# A nanobody against a bacterial effector binding domain

A methionine on a helix was the hub of this site, touched by all three CDRs of the starting nanobody. The target was a bacterial transcriptional effector binding domain protein, and the site also took in nearby loops and strand residues. All structures and binding outcomes here came from computation, not measurement.

Target sequence: MNITEQPERTLIGIECRASNDNPQAIGAIWQRFMAEQLAAQIPNRSDGNLIAIYCDYDGDHTEPYTFFLGCTVNDASDLPSEFTIRTLPAGRYVRCHAAGEMPAALVTAWRDIWTSDLDRAYDSDFEIHDPTSPQAVDIFVGVA

Starting nanobody: EVQLVESGGGLVQAGGSLRLSCVASGIDSGLYWMAWYRQPPGNERDWVATILESSTYYADSVKGRFTVSRDNAKNTLYLQMNSLEPEDTATYYCWDFLRSIWGQGTLVTVSS

Predicted complex (target, then binder):
């Protein structure tokens, strides 16, 4: 696990409240995002990646949070009403790389994070889903 | 029960063309984030192409020769392969990201 500085990112997407004990809301966000073809409706995208964000934690990983799915944008000024803007803060993150048979590799990576003694900030964590590498995900965990 | 079944593989001479199909059954919505992979004999699976909503992406080794597309009315993903080379010999698999499933594979053999 490697500490890295990440820049501030502005994103447009959709979100819901979720928890690790009941992840059905996360699946529903992914399903809606794809079925309504929301990536194609986001203006001013900076790249082709999809970004999943875990934020607004009520506590640690055992408590509820907001799950957001969207795209990085250069400019969020033309936001359709059904979308939300999120800002990923610049700062220190630990990069964890999950690769292999999905979704098992991603689930395993998150369980390792949950059971680690990493000094997590519980501010914002995110995943980069690259369409040119669908069997690999970079996870960025915010640290104090 | 969701299944992906590839077809259209076979033996073709170098410079030839094939179109692979991947038919999805047991799904209640369309195919949105789909990918083609291939496994050359004795090697690991390599990514070939992705379709994500309206965007398509290709590995450098196939760019300009292969085209991924889909027909959601038929729940079918396609891979059009042109200007085939012996290095394209592999078992080709489709992958559905949302449903986390692979197809069974279809063998493509390109002879000189």
């Amino acid at each position: 696990m490697n500490i890295t500085e990440q820049p501030e990112r502005t994103l447009i997407g959709i979100e819901c409240r979720a928890s690790n004990d009941n992840p059905q809301a996360i699946g529903a966000i992914w399903q809606r995002f794809m079925a309504e073809q929301l990536a194609a409706q986001i203006p001013n995208r900076s790249d082709g990646n999809l970004i999943a964000i875990y934020c607004d934690y009520d506590g640690d990983h055992t408590e509820p949070y907001t799950f957001f799915l969207g795209c990085t944008v250069n400019d969020a000024s033309d936001l359709p009403s059904e979308f939300t803007i999120r800002t990923l803060p610049a700062g220190r993150y630990v990069r964890c790389h999950a690769a292999g048979e999905m979704p098992a590799a991603l689930v395993t990576a998150w369980r390792d994070i949950w059971t680690s003694d990493l000094d997590r900030a519980y501010d914002s964590d995110f995943e980069i889903h690259d369409p040119t590498s669908p069997q690999a995900v970079d996870i960025f965990v915010g640290v104090a | 029960e969701v299944q992906l079944v590839e077809s259209g593989g076979g033996l073709v001479q170098a410079g030839g063309s094939l179109r692979l199909s991947c038919v999805a059954s047991g799904i209640d919505s369309g195919l949105y984030w789909m990918a083609w992979y291939r496994q050359p004999p004795g090697n690991e699976r390599d990514w070939v192409a992705t379709i994500l909503e309206s965007s398509t992406y290709y590995a450098d080794s196939v760019k300009g020769r292969f085209t991924v597309s889909r027909d959601n009315a038929k729940n079918t993903l396609y891979l059009q392969m042109n200007s085939l080379e012996p290095e394209d010999t592999a078992t080709y698999y489709c992958w559905d990201f949302l449903r986390s499933i692979w197809g069974q594979g279809t063998l493509v053999t390109v002879s000189s």

Residues were numbered sequentially along each chain, not by an antibody scheme. Each mutant was made from, and compared with, the best design so far, called the incumbent.

## The loops around the target's Met34

The first mutant combined Y32F, L52I and F97L, one substitution per CDR, and ranked far lower than the start. The binder's Tyr32 had rested on the target's Met34 and Ala35, Leu52 on Met34, Leu50 and Pro131, and Phe97 on Trp30. Although the replacements were all hydrophobic, the mutant could not be placed reliably, and no single change could be blamed.

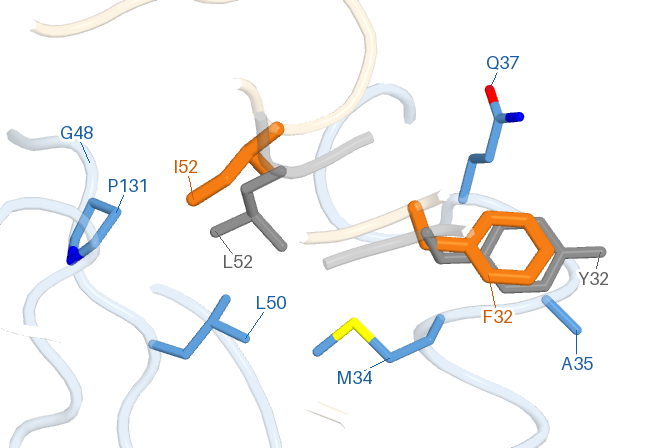
L52I and Y32F near the target's Met34, Ala35, Leu50 and Pro131, with old side chains gray, new ones orange and target residues blue. In every panel, a dashed line is a polar contact in that particular model; the text goes by what most predictions agree on, which may be fewer bonds.

Y32W and W33Q in CDR1, with S54W in CDR2, were predicted to be strongly deleterious. The binder's Trp33 had lain against the target's Trp30, Met34, Leu50 and His129, while Ser54 had only grazed Ala40. No dependable binding mode emerged. Lost aromatic packing or added bulk could have been responsible.

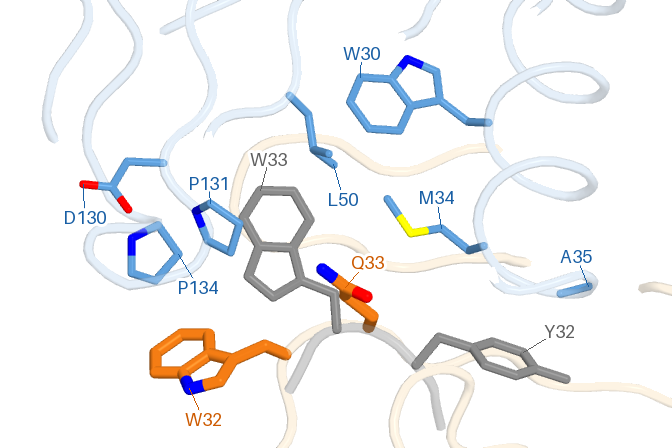
W33Q and Y32W near the target's Trp30, Met34, Ala35 and Leu50.

For L52G alone, the predicted effect was strongly negative. Glycine removed the CDR2 side chain that had bridged the target's Met34, Leu50 and Pro131, and the binder's position became uncertain. This greasy patch probably needed a side chain to fill it.

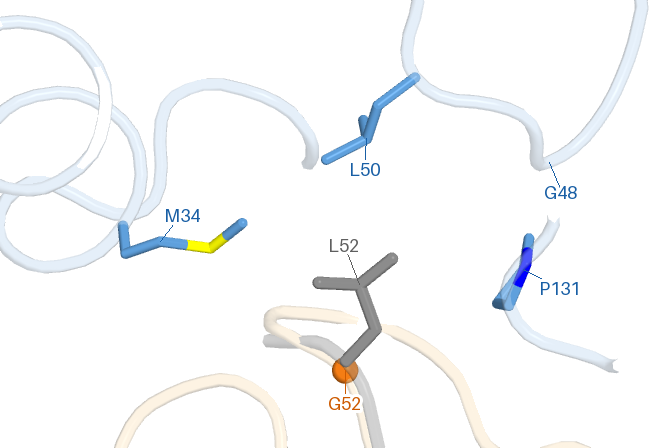
L52G, overlaid on the incumbent's pose, near the target's Met34, Leu50 and Pro131.

## The edges of the site

S54G, in CDR2, was predicted to be beneficial and became the incumbent. The serine had just brushed the target's Ala40, and glycine made no lasting contact, so contacts did not explain the gain. Glycine's backbone freedom may have eased the loop's turn.

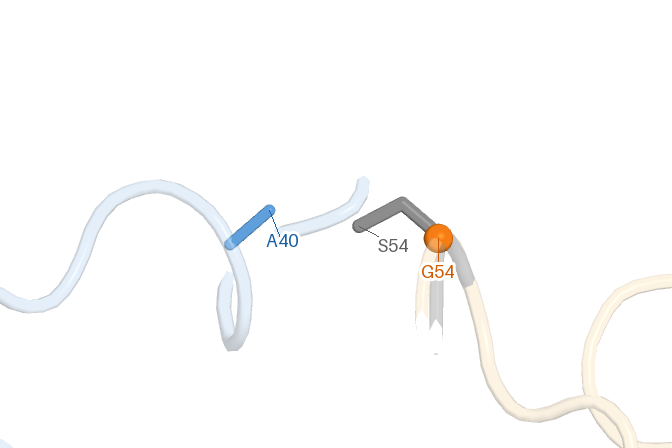
S54G beside the target's Ala40.

The CDR1 substitution S29D ranked lower and was set aside. Aspartate kept serine's hydrogen bond to the target's Gln31, while the binder's Trp33 lost its packing on Pro131. The local contacts gave no clear reason for the decline.

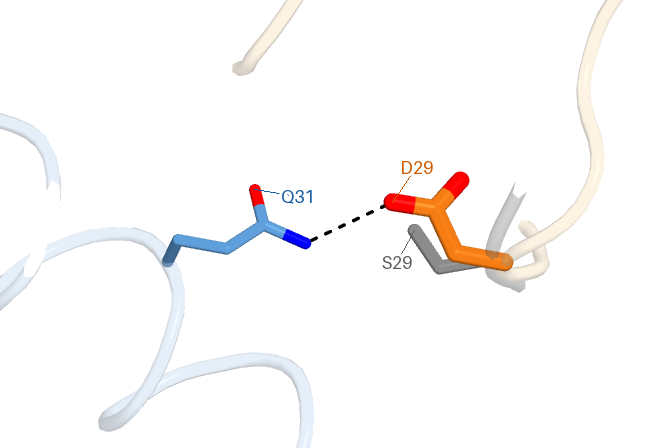
S29D beside the target's Gln31.

With E53Y in CDR2, the mutant was expected to be a much weaker binder. Glutamate had packed against the target's Gln37 and Ala39 and hydrogen-bonded to the backbone of Ala39 and Ala40. Tyrosine left the complex without a trustworthy model, perhaps because a bulky ring could not approach that backbone as a slender polar chain had.

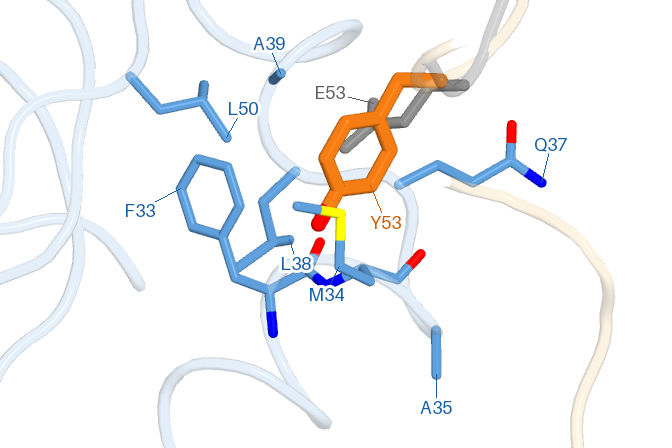
E53Y, overlaid on the incumbent's pose, near the target's Gln37, Leu38 and Ala39.

## CDR3 and its framework neighbors

S100I was predicted to be strongly deleterious. This CDR3 serine had only skimmed the target's Met102 and Pro103, yet with isoleucine no convincing arrangement was found. Such light contacts explained little, though a larger, branched side chain might have crowded the loop.

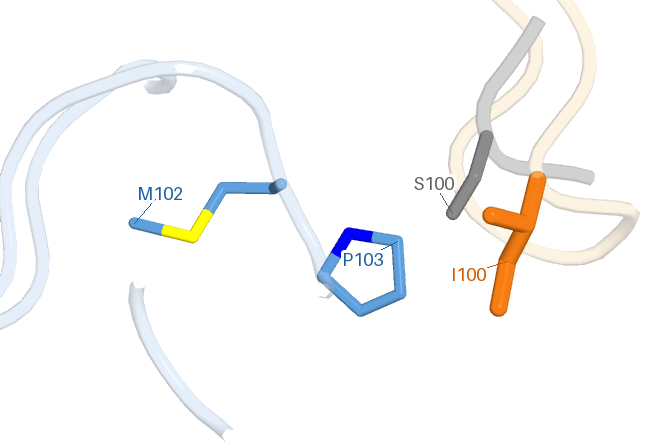
S100I near the target's Met102 and Pro103.

W95N, at the base of CDR3, had a negative predicted effect. Tryptophan had packed on the target's Gln135, which asparagine hardly reached. The binder's Phe97 moved from Trp30 to Met102 and Pro134, Trp102 gained packing on Glu101, and Trp33 lost His129 and Pro131. The large ring seemed to have held its neighbors in place.

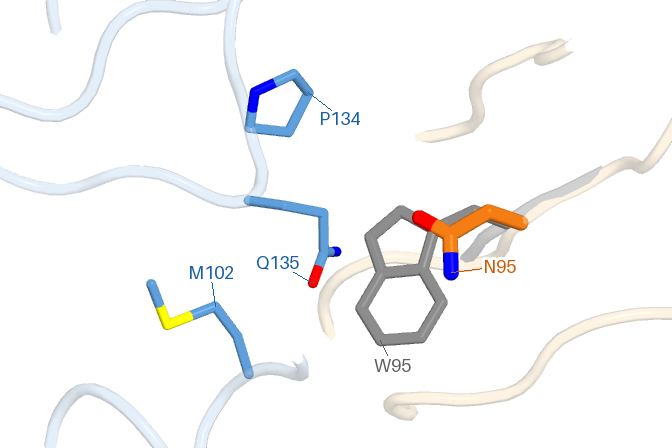
W95N near the target's Met102, Pro134 and Gln135.

Y32W and A35K in CDR1, together with W95S in CDR3, ranked far below the incumbent. The binder's Tyr32 had covered the target's Met34 and Ala35, its own Ala35 had grazed Pro134, and Trp95 had leaned on Gln135. The mutant's placement was unresolved. Removing Trp95 had already been costly, but the added bulk and charge might also have mattered.

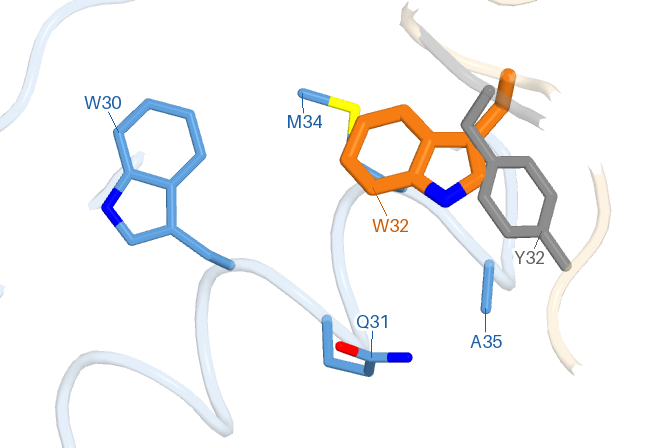
Y32W, overlaid on the incumbent's pose, near the target's Trp30, Met34 and Ala35.

The predicted effect of L98I in CDR3 was strongly negative. Leucine had touched the target's Trp30 and Met34, whereas isoleucine kept only Met34. Elsewhere, the binder's Tyr32 gained Gln37, Phe97 gained Pro134 and Trp33 lost Pro134. Since the two side chains are isomers, the branch position probably determined the fit against Trp30.

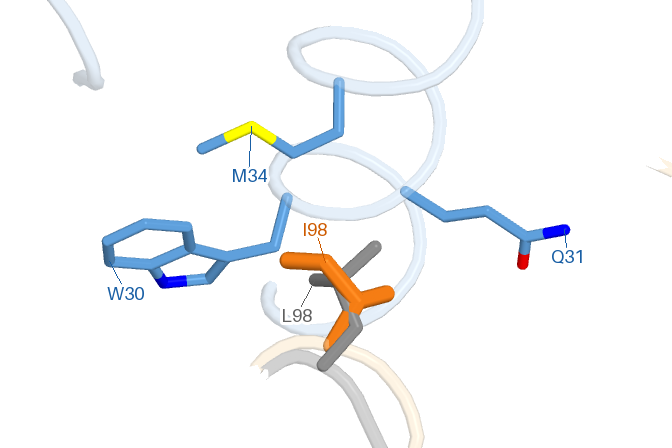
L98I near the target's Trp30, Gln31 and Met34.

## CDR1 and CDR2 along the helix and adjoining loop

W33Y in CDR1 ranked higher and was carried forward alongside Gly54. Tryptophan had spanned the target's Met34, Leu50, His129, Pro131 and Pro134, while tyrosine packed only on Met34. The narrower footprint did not account for the improvement, although a smaller ring may have sat with less strain.

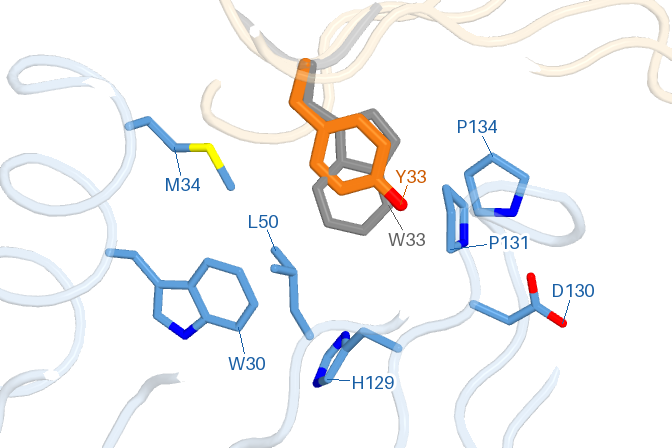
W33Y near the target's Met34, Leu50, His129, Pro131 and Pro134.

E53Q in CDR2 was expected to give a much weaker binder. Glutamate had hydrogen-bonded to the backbone of the target's Ala39 and Ala40, and its neutral amide counterpart yielded no reliable complex. The lost charge may have mattered in this background, but the contacts could not settle that.

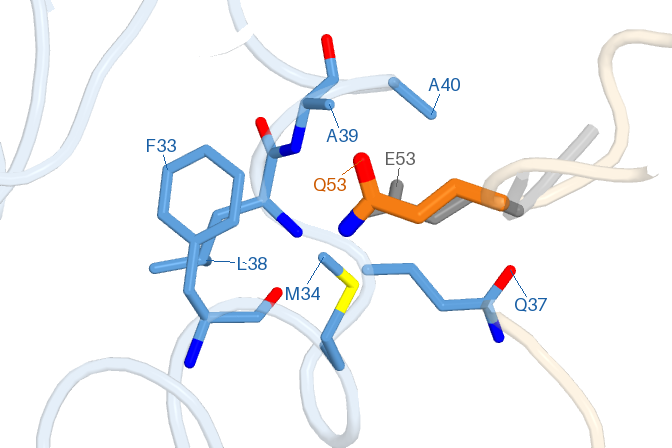
E53Q, overlaid on the incumbent's pose, near the target's Gln37, Leu38, Ala39 and Ala40.

Y32H and Y33M in CDR1, plus F97P in CDR3, were predicted to be strongly deleterious. His32 kept the target's Met34 and Ala35, adding Gln37 and a hydrogen bond to the Met34 backbone, and Met33 still touched Met34. Pro97, however, gave up phenylalanine's packing on Trp30. Elsewhere, the binder's Tyr37 reached Pro134 and Ser100 bonded to the Met102 backbone, but Ser29 lost its bond to Gln31 and Leu52 left Pro131. The losses apparently outweighed the gains, though no substitution was isolated.

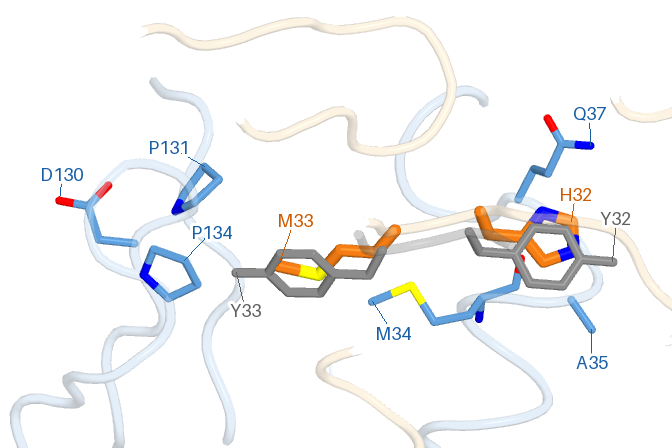
Y32H and Y33M near the target's Met34, Ala35 and Gln37.

S29D in CDR1, with E53Q and S55D in CDR2, had a positive predicted effect, and all three entered the incumbent. The binder's Ser55 had made no persistent contact, but Asp55 formed a salt bridge with the target's Arg45. Gln53 retained glutamate's contacts, added packing on Met34 and gained hydrogen bonds to the backbone of Phe33 and Leu38, plausibly because an amide can donate as well as accept. Asp29 merely grazed Gln31, where serine had bonded, and Tyr32 gained Gln37. S29D and E53Q had each ranked lower alone, so the salt bridge may have supported them, but S55D was never tested by itself.

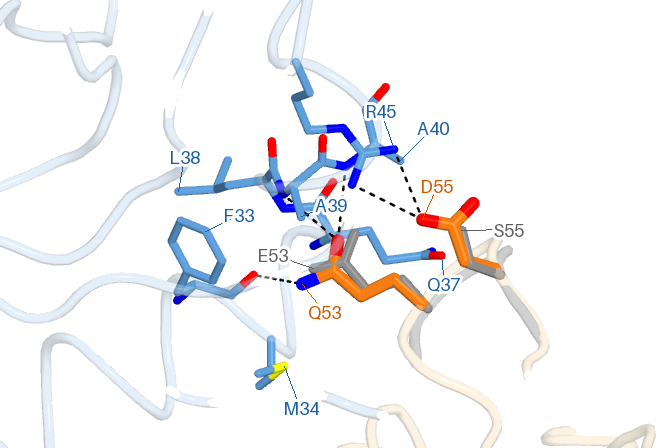
E53Q and S55D near the target's Phe33, Leu38, Ala39, Ala40 and Arg45.

Y32I and Y33F in CDR1, with Y57L in CDR2, ranked far lower. The binder's Tyr32 and Tyr33 had covered the target's Met34, and Tyr57 had lain on Pro131 and Thr132. No credible binding mode remained. Flat rings may have suited these surfaces better than branched chains, though the effects could not be separated.

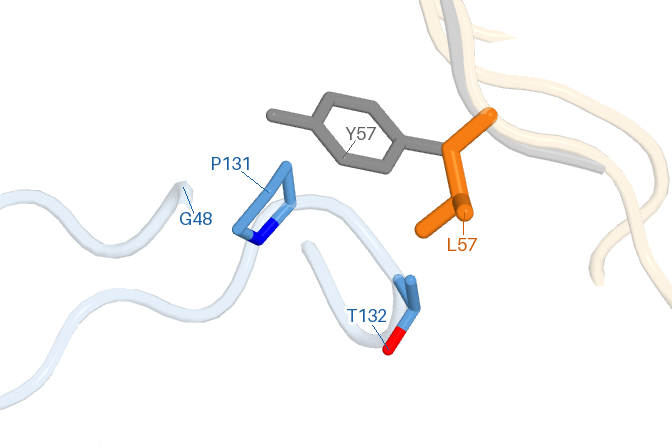
Y57L, overlaid on the incumbent's pose, near the target's Gly48, Pro131 and Thr132.

D55H in CDR2 was predicted to be strongly deleterious. Histidine lacked the negative charge that had paired with the target's Arg45, and the model no longer placed the binder with confidence. As with E53Q alone, this suggested that the binder's Gln53 depended on having Asp55 nearby.

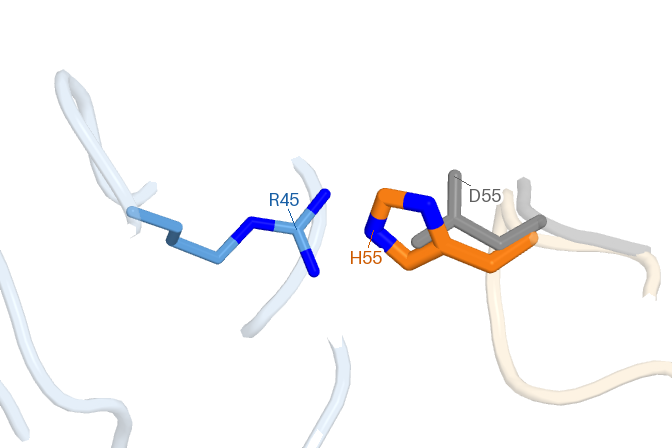
D55H, overlaid on the incumbent's pose, beside the target's Arg45.

Y32F alone was predicted to be neutral, and the incumbent was kept. Phenylalanine packed on the target's Met34, Ala35 and Gln37 just as tyrosine had, so the hydroxyl on this CDR1 ring appeared dispensable.

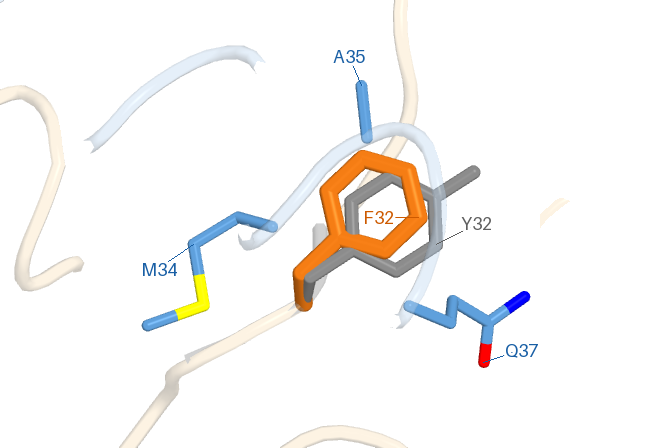
Y32F near the target's Met34, Ala35 and Gln37.

## The whole interface

The best design carried S29D, W33Y, E53Q, S54G and S55D. Its interface was modelled with confidence, and it was expected to be a much stronger binder than the start.

Final nanobody: EVQLVESGGGLVQAGGSLRLSCVASGIDDGLYYMAWYRQPPGNERDWVATILQGDTYYADSVKGRFTVSRDNAKNTLYLQMNSLEPEDTATYYCWDFLRSIWGQGTLVTVSS

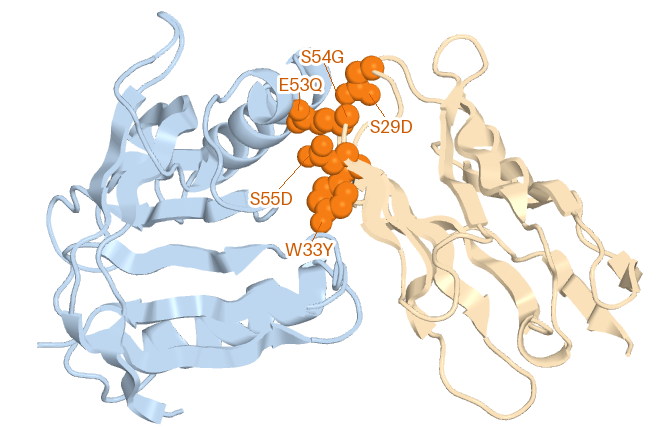
The final complex, with the target pale blue, the binder pale orange and side chains that differ from the start as orange spheres.

The predictions favored hydrophobic cover over the target's Met34 and Trp30. On the binder, that meant tyrosine or phenylalanine at 32, tyrosine over tryptophan at 33, leucine at 52 and 98, and the retained Phe97. The target's Pro131 to Gln135 stretch was met by Trp47, Tyr57, Trp95 and Trp102, with hydrogen bonds from Thr50 to the Pro131 backbone and from Trp102 to Glu101, though only Trp95 among these was tested alone.

In CDR2, the predictions favored a slender polar side chain at 53 for the target's exposed backbone, glycine at 54, and aspartate at 55 facing Arg45. Glutamine at 53 did well only in the company of Asp55 and Asp29. The changes to avoid were stripping Leu52, shrinking Trp95, putting isoleucine at 98 or 100, placing a bulky ring at 53, and giving up the charge on Asp55.